User: An exposed leucine, ringed by charged and polar side chains, marks this site on a BACON domain-containing protein from a Rikenellaceae bacterium. The binder is a helical minibinder of 72 residues.

Target: MLASCYVEGPITLEKHFIEVDYNAQEVILKADEEILNFTYVSTESDADSIKQEYSSQTARIIENDWFKLILNRNNPYCVYVSLKENLSDKDRKLTVKVMRTIRNDYALIVQKREPVPRK

Starting binder: MTLKEAFKIIDKMNAKQLIGAIFYLEYEIDETKKKGKGKAYLNFLRQAIYHAFDKLFKNPKGQALFEKIVNQ

In silico complex, binder last:
């Protein structure tokens, strides 16, 4: 199918880059249109051994050992990003892709490592 | 058509059919919003597209095919 035969409305996240400190916290990714689906890419974890992956008519949830992503399908304009405390020696990176069909948008979340005391 | 009937149809679809259904459903959602049709029909369409996405994306190959097609 040619893109010129069907044109869907755009979707745009409020922010495309979010840097947060090492503390456990929640980040909210807000879109200007209904999010139909989402995926993620994490480049900072090769030990993604335990996941919750749950999808229903009310929610889509993806969780691993350091983050949890929730789309509330009853009000599908936000992906809630819960981050556990980053006690590692590296900044952790998470890209979340929010989707309609042809159009999508991305946000990069960087969670800084715990600061090393100066002295 | 009932939601159960729609789900049965979607459950029988392969990846290419699911992608086509997703495109059609998103188009129909947008048109339904423009025309101000009843919220019940709009909710039906949303439930169908969520089901189709969830089925397609359970398989990494389905997700990859979707990405390939939408980026052409």
């Amino acid at each position: 199918m040619l893109a010129s035969c069907y044109v869907e409305g755009p979707i745009t996240l409020e922010k495309h880059f979010i840097e947060v400190d090492y503390n456990a916290q929640e980040v909210i990714l807000k879109a200007d249109e209904e999010i139909l689906n989402f995926t993620y890419v994490s480049t900072e974890s090769d030990a993604d051994s335990i996941k919750q992956e749950y999808s229903s008519q009310t929610a889509r949830i993806i969780e691993n050992d350091w983050f949890k992503l929730i789309l509330n399908r009853n009000n599908p304009y936000c992906v809630y990003v819960s981050l556990k405390e980053n006690l590692s020696d590296k900044d952790r990176k998470l890209t979340v892709k929010v989707m309609r069909t042809i159009r999508n948008d991305y946000a990069l979340i960087v969670q800084k490592r715990e600061p090393v005391p100066r002295k | 058509m009932t939601l159960k009937e729609a789900f049965k149809i979607i459950d029988k679809m392969n990846a290419k059919q699911l992608i086509g259904a997703i495109f059609y459903l998103e188009y129909e959602i947008d048109e339904t919003k423009k025309k101000g049709k009843g919220k019940a029909y709009l909710n039906f369409l949303r439930q169908a597209i969520y089901h189709a996405f969830d089925k397609l994306f359970k398989n990494p190959k389905g997700q990859a095919l979707f990405e390939k097609i939408v980026n052409q």

How should I read the results?

Model: Every structure and binding effect here is computed, and none is an experimental measurement. Substitutions are always in the binder, and each variant is compared with the running best, initially the starting sequence.

User: What's the likely effect of Glu26Asp?

Model: Likely a loss in binding. In helix 2, Glu26 forms a salt bridge with target Arg100 and lies against it, Leu36, Thr101 and the like-charged Glu8. Aspartate keeps the bridge, avoids Glu8 and hydrogen-bonds to Thr101, but no longer nestles against Arg100. The longer side chain's packing may matter more, so Glu26 stays.

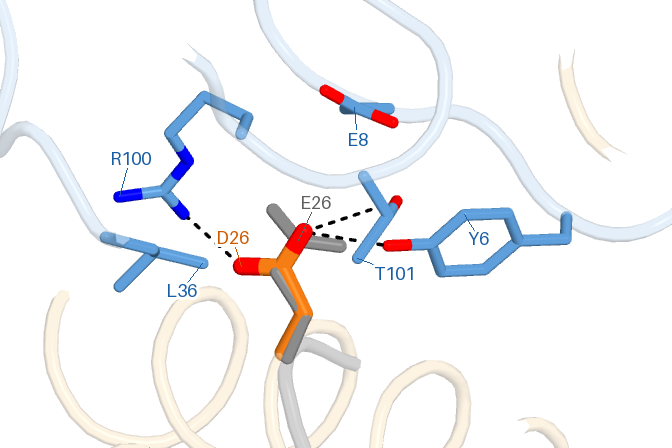
Glu26Asp near target Glu8, Leu36, Arg100 and Thr101, with the old side chain gray, the new one orange and target residues blue. Each close-up shows one of several predicted models, with close polar atoms joined by dashes; a bond that most other predictions lack is treated as absent in the text.

User: Tell me if Tyr50Thr compromises binding.

Model: Yes, predicted binding is badly compromised. Tyr50, in helix 3, rests against target Leu36 and Arg73, and with threonine no reliable complex emerges. A broad ring can cover both a leucine and an arginine's flank, which a short, branched side chain probably cannot.

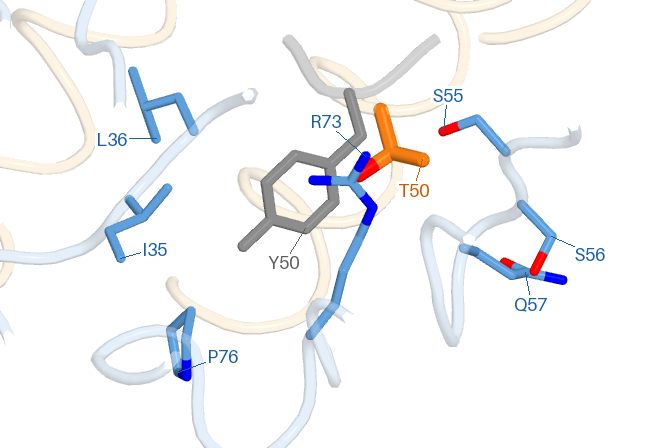
Tyr50Thr beside target Leu36, Gln57 and Arg73.

User: Is Arg46Glu with Gln47Val bad news for binding?

Model: Yes, very bad news in the prediction, which leaves the binder's placement uncertain. In helix 3, Arg46 pairs with target Glu34, while Gln47 lies against target Gln57 and hydrogen-bonds to its backbone. Glutamate would bring repulsion, and valine's side chain cannot hydrogen-bond. Either could be responsible.

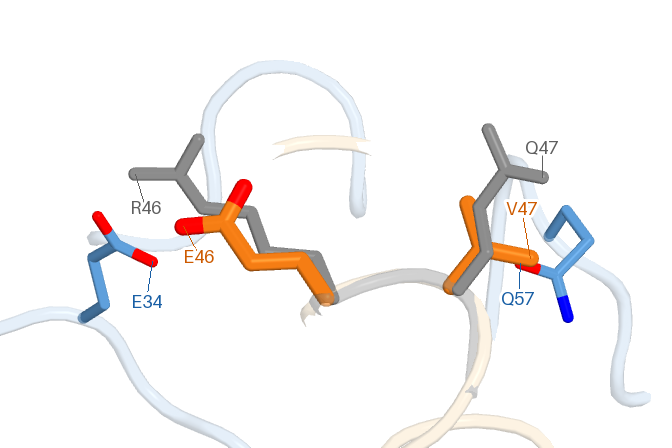
Arg46Glu and Gln47Val overlaid on the earlier pose, near target Glu34 and Gln57.

User: If Tyr27Gln and Gln63Leu were adopted, would they be worth keeping?

Model: No, predicted binding declines steeply, with no dependable docking. Tyr27 in helix 2 leans on target Tyr6, and Gln63 in helix 4 only grazes target Thr39. Losing a ring or swapping an amide for a greasy group might hurt, but their shares can't be separated.

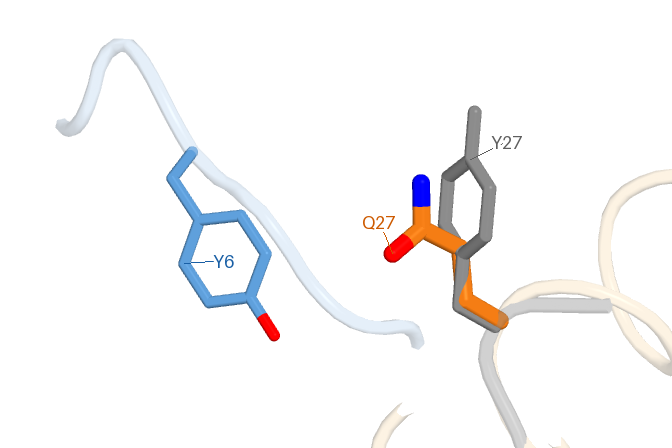
Tyr27Gln beside target Tyr6.

User: What's the verdict on Phe66Gln?

Model: Unfavorable, with weaker binding expected. Phe66 in helix 4 covers target Met99 and Thr101, whereas glutamine hydrogen-bonds to the Thr101 backbone. Helix 2 picks up some packing, but Glu26 loosens from target Thr101, Asp54 from target Ser55, and Gln47 loses its hydrogen bond. The polar contact seems a poor trade for nonpolar cover.

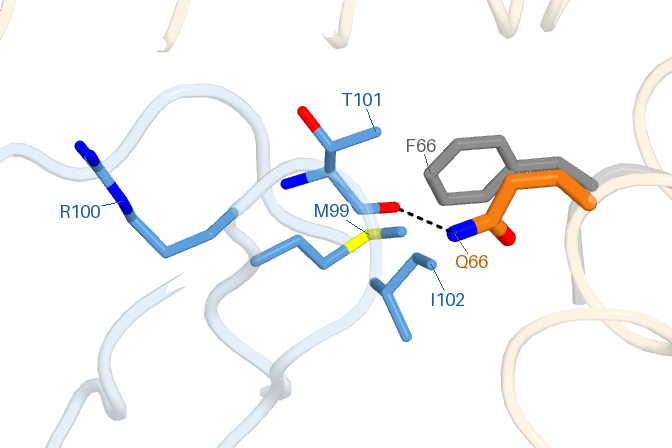
Phe66Gln near target Met99, Arg100 and Thr101.

User: What is Glu28Met likely to do?

Model: Likely a gain in binding. Neither residue at this helix 2 position makes lasting contact with the target, so the contacts don't explain it. Removing a charge or steadying the helix might help indirectly. Met28 enters the running best.

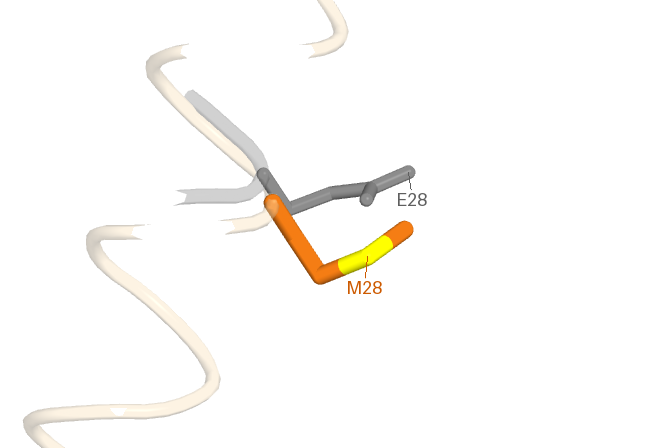
Glu28Met, with no target residue close enough to draw.

User: Tell me if Phe7Ile with Val70Ile compromises binding.

Model: Yes, binding is predicted to weaken. In the running best, Phe7 of helix 1 reaches target Gln57, a contact isoleucine loses. In helix 4, Val70 skims target Thr101 and Ile102, and Ile70 merely adds a brush with Asn104. The lost ring is a plausible cause, though it isn't isolated.

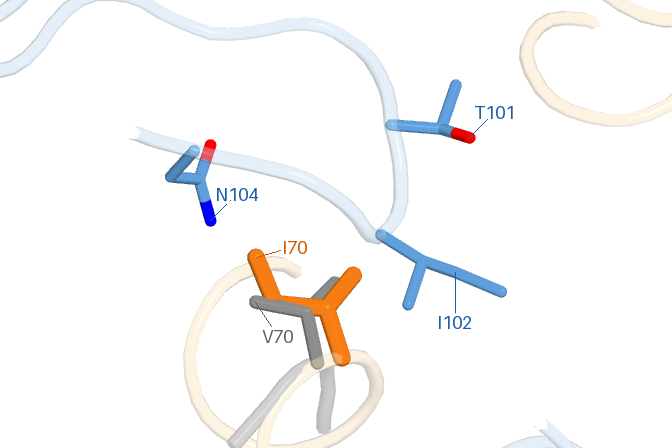
Val70Ile near target Thr101, Ile102 and Asn104.

User: Would Phe23Ala with Gln63His be bad news?

Model: Yes, the modelled loss is severe, and the binder finds no convincing position. Alanine removes the helix 2 ring that sits against target Thr101, while histidine alters the faint contact with target Thr39. Both variants changing Gln63 fare badly, but each carries another substitution.

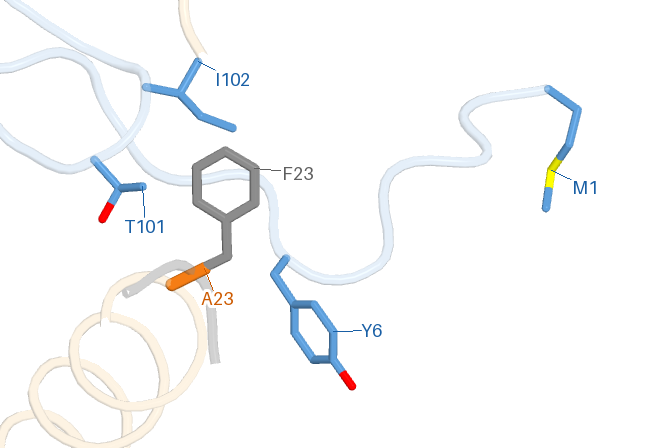
Phe23Ala near target Tyr6, Thr101 and Ile102.

User: Would Phe23Ile, Gln47Tyr, Phe53Gln and Phe66His be worth keeping together?

Model: No, computed binding falls sharply and the arrangement becomes unreliable. Phe53, in helix 3, normally lies over target Leu36 and Asn37. Replacing it along with Phe23 and Phe66 strips much of the nonpolar cover from target Leu36, Met99 and Thr101, while Gln47's amide goes too. The damage may be cumulative.

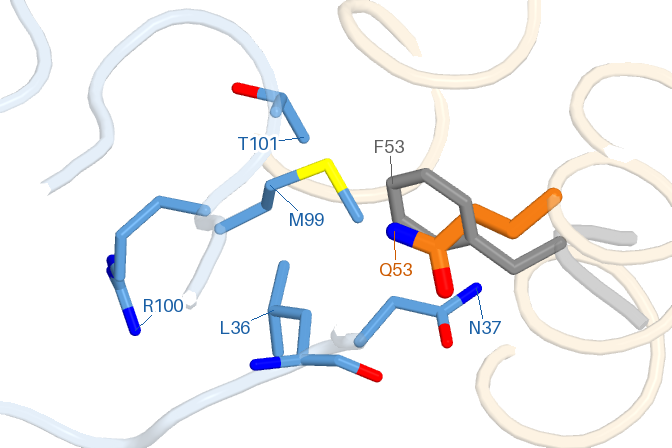
Phe53Gln near target Leu36, Asn37 and Met99.

User: What's the verdict on Arg46Tyr, Asp54Phe, Phe57Lys and Phe66Leu?

Model: Strongly unfavorable, with much weaker predicted binding and no trustworthy complex. The substitutions remove the charges that pair Arg46 with target Glu34 and Asp54 with target Arg73. They also put a charge where Phe57 meets target Thr39 and Met99, and shrink Phe66. No single culprit can be named.

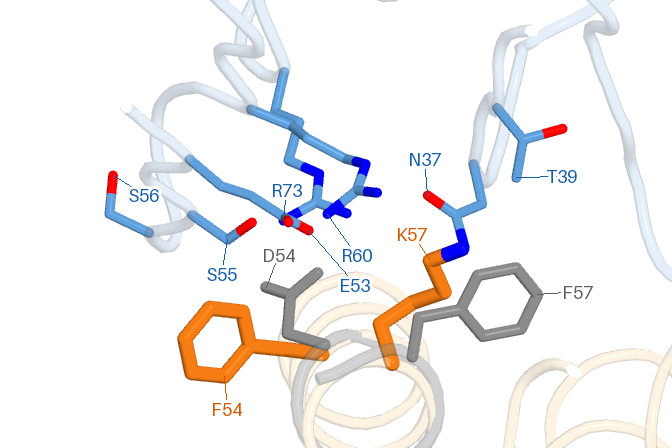
Phe57Lys and Asp54Phe overlaid on the earlier pose, near target Thr39, Ser55 and Arg73.

User: What's the likely effect of Tyr50Asp with Val70Leu?

Model: Likely a large loss in binding, with no settled pose. Aspartate might seem a partner for target Arg73, but it cannot cover target Leu36 as tyrosine does. Val70 has only light contacts, and Tyr50Thr alone fares similarly, so the missing ring is the likelier cause.

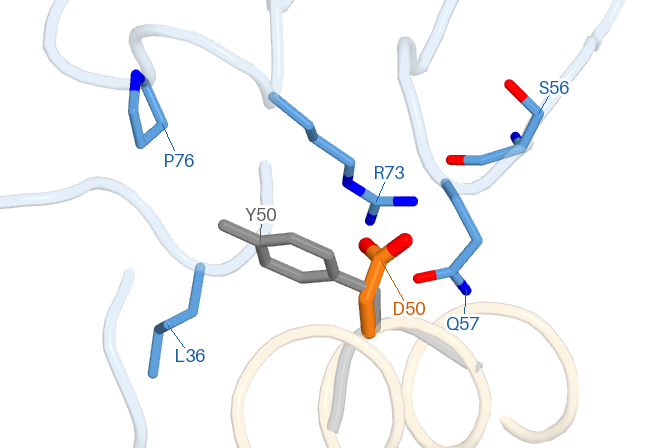
Tyr50Asp overlaid on the earlier pose, near target Leu36 and Arg73.

User: Tell me if Phe23Ala alone compromises binding.

Model: Yes, predicted binding drops, though less than with Gln63His alongside. Alanine scarcely reaches target Thr101. Binder Ile22 moves against that threonine and Glu26 trades packing there for a hydrogen bond to its backbone, but Tyr50 loses contact with target Leu36. That slip may be the cost.

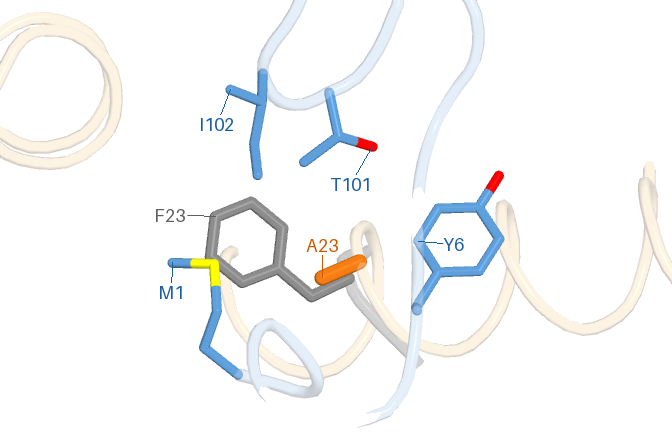
Phe23Ala on its own, near target Tyr6, Thr101 and Ile102.

User: Is Tyr27Phe bad news for binding?

Model: No, it is predicted to be neither good nor bad. Although Tyr27 touches target Tyr6 in the starting design, it has no persistent contact in the running best, and neither does phenylalanine. The hydroxyl appears dispensable, but with no gain, Tyr27 stays.

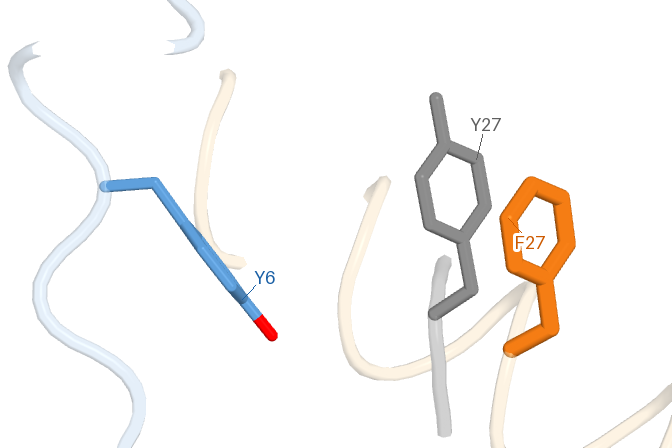
Tyr27Phe near target Tyr6.

User: If Phe57Trp were adopted, would it be worth keeping?

Model: Yes, modelled binding improves. This helix 3 ring goes from touching target Thr39 and Met99 to resting on Met99 alone, and binder Asp30 gains a hydrogen bond to target Tyr6. The broader indole may suit the flexible, sulfur-bearing methionine, or seat the binder slightly differently. Trp57 joins Met28 in the running best.

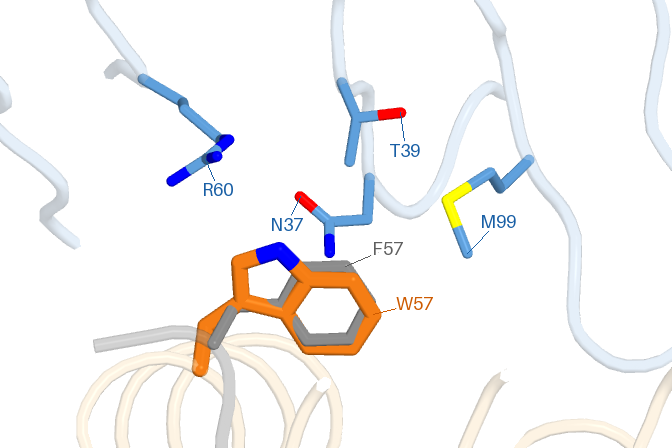
Phe57Trp near target Asn37, Thr39 and Met99.

User: What's the verdict on Glu67Gln?

Model: Neutral, with predicted binding about unchanged. The salt bridge from helix 4 to target Lys97 becomes a hydrogen bond, and binder Phe7 gains contact with target Gln57. A neutral polar partner seems adequate for this lysine. The running best keeps Glu67.

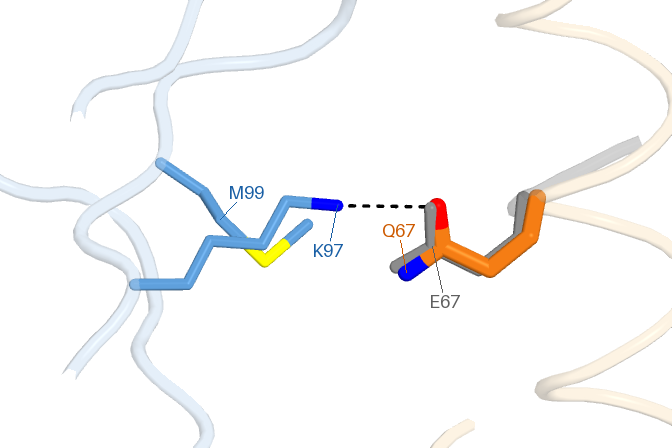
Glu67Gln beside target Lys97 and Met99.

User: What would Tyr24Trp with Phe66Thr likely do?

Model: Likely weaken binding greatly, leaving no credible docked arrangement. Tyr24 in helix 2 has no regular target contact, whereas Phe66 covers target Met99 and Thr101. Given the Phe66Gln result, a small polar residue at 66 is the main suspect, though tryptophan's bulk could contribute.

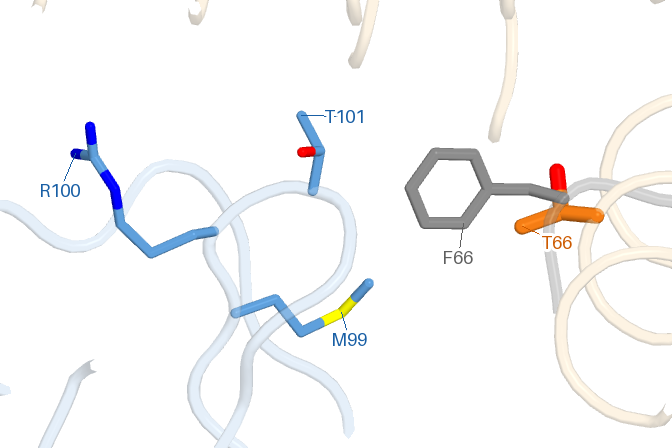
Phe66Thr overlaid on the earlier pose, near target Met99 and Thr101.

User: Tell me if Phe23Ala with Val70Thr compromises binding.

Model: It doesn't; it is predicted to strengthen it. Ala23 again largely releases target Thr101, Ile22 moves in, and Glu26 hydrogen-bonds to that threonine's backbone, giving up its packing there and a hydrogen bond to target Tyr6. This time Thr70 settles against Thr101, which valine only skims, binder Gln72 hydrogen-bonds to target Lys97, and Tyr50 keeps hold of target Leu36. Since Phe23Ala alone hurts before Trp57 is present, its effect appears to depend on context, and Thr70 can't take sole credit. Both are carried forward.

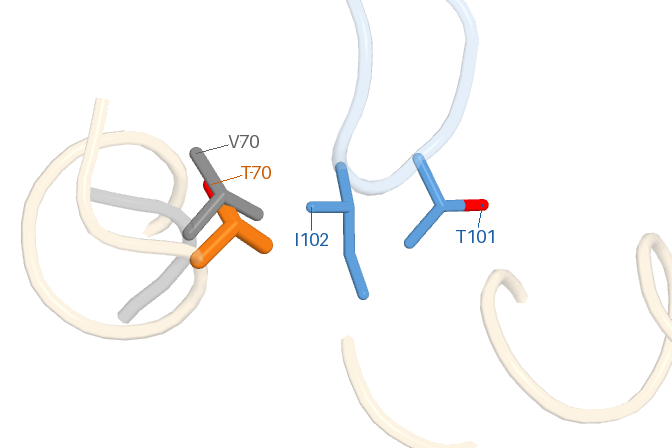
Val70Thr beside target Thr101 and Ile102.

User: Are Asp30Ile, Tyr50Asp, Trp57Asn and Asn59Lys together bad news?

Model: Yes, predicted binding is far poorer and the pose unresolved. Isoleucine cannot reproduce Asp30's salt bridge to target Arg100 or its hydrogen bond to target Tyr6, and the rings over target Leu36 and Met99 disappear. Asn59 sits in a loop without firm target contact. Losing Tyr50 might suffice, but nothing here isolates it.

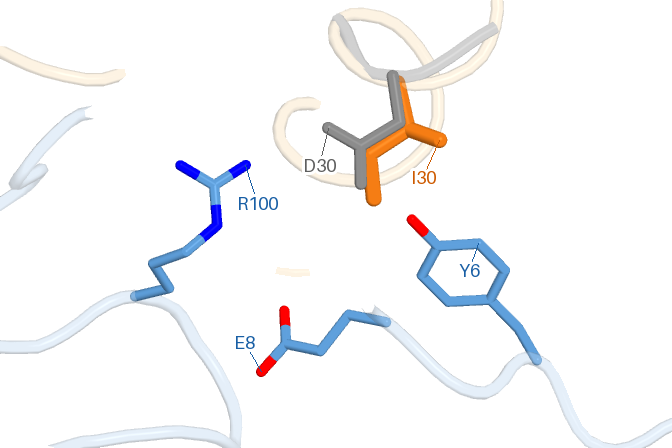
Asp30Ile overlaid on the earlier pose, near target Tyr6, Glu8 and Arg100.

User: If Asn14Ser, Tyr24Phe, Asp30Asn and Asn43Lys were adopted, would they be worth keeping?

Model: Yes, computed binding improves. In helix 2, Asn30 replaces the salt bridge to target Arg100 with a hydrogen bond and lets go of target Tyr6. Positions 14, 24 and 43, in a loop, helix 2 and helix 3, make no sustained target contact before or after. Shedding negative charge near target Glu8 might help, but the gain belongs to the group, and all four enter the running best.

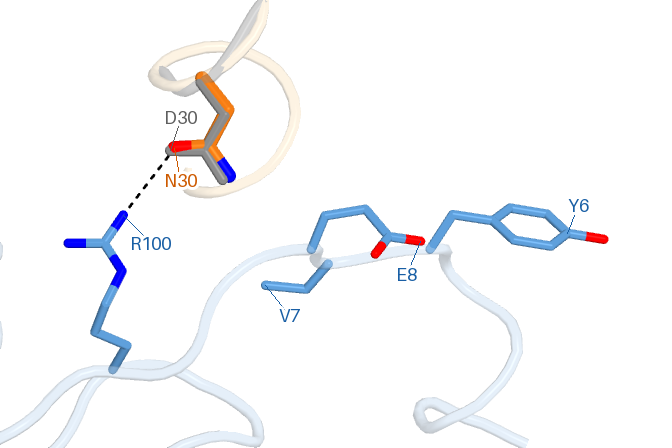
Asp30Asn near target Tyr6, Glu8 and Arg100.

User: Which design comes out best overall?

Model: That last variant, with a confidently modelled interface and far better predicted binding than the start. It carries Asn14Ser, Phe23Ala, Tyr24Phe, Glu28Met, Asp30Asn, Asn43Lys, Phe57Trp and Val70Thr.

Final binder: MTLKEAFKIIDKMSAKQLIGAIAFLEYMINETKKKGKGKAYLKFLRQAIYHAFDKLWKNPKGQALFEKITNQ

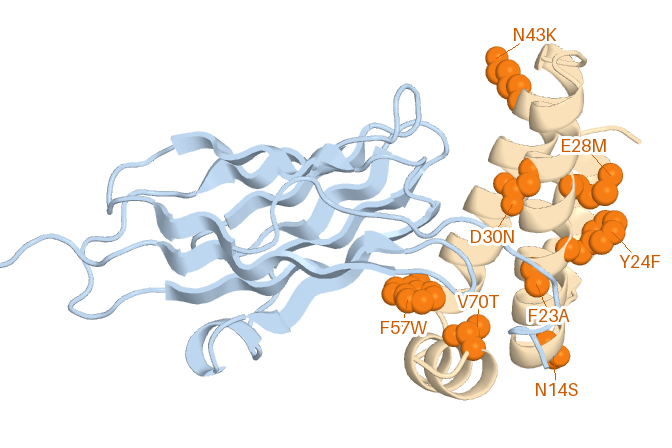
The final complex, with the target pale blue, the binder pale orange and side chains that differ from the start as orange spheres.

User: So what does this target want from a binder?

Model: The predictions favor nonpolar cover bordered by matched polar groups. Binder Ile49, Tyr50 and Phe53 surround target Leu36, with the ring at 50 the best-supported requirement. Tryptophan at 57 suits target Met99, and phenylalanine at 66 meets target Thr101. Ile22 and Thr70 also flank that threonine, with a small residue at 23 favored only in this combination.

Around the edge, they favor glutamate over aspartate at 26 for target Arg100, with a hydrogen-bonding side chain at 30. The best design retains Lys33 and Arg46 facing target Glu33 and Glu34, Asp54 facing target Arg73, and Gln47 facing target Gln57, though none is tested alone. Glutamate or glutamine at 67 serves target Lys97.

They argue against small or polar replacements for the rings at 50 and 66 and, less certainly because other substitutions come along, against disturbing Gln63, losing the ring at 57 or placing an acid at 46.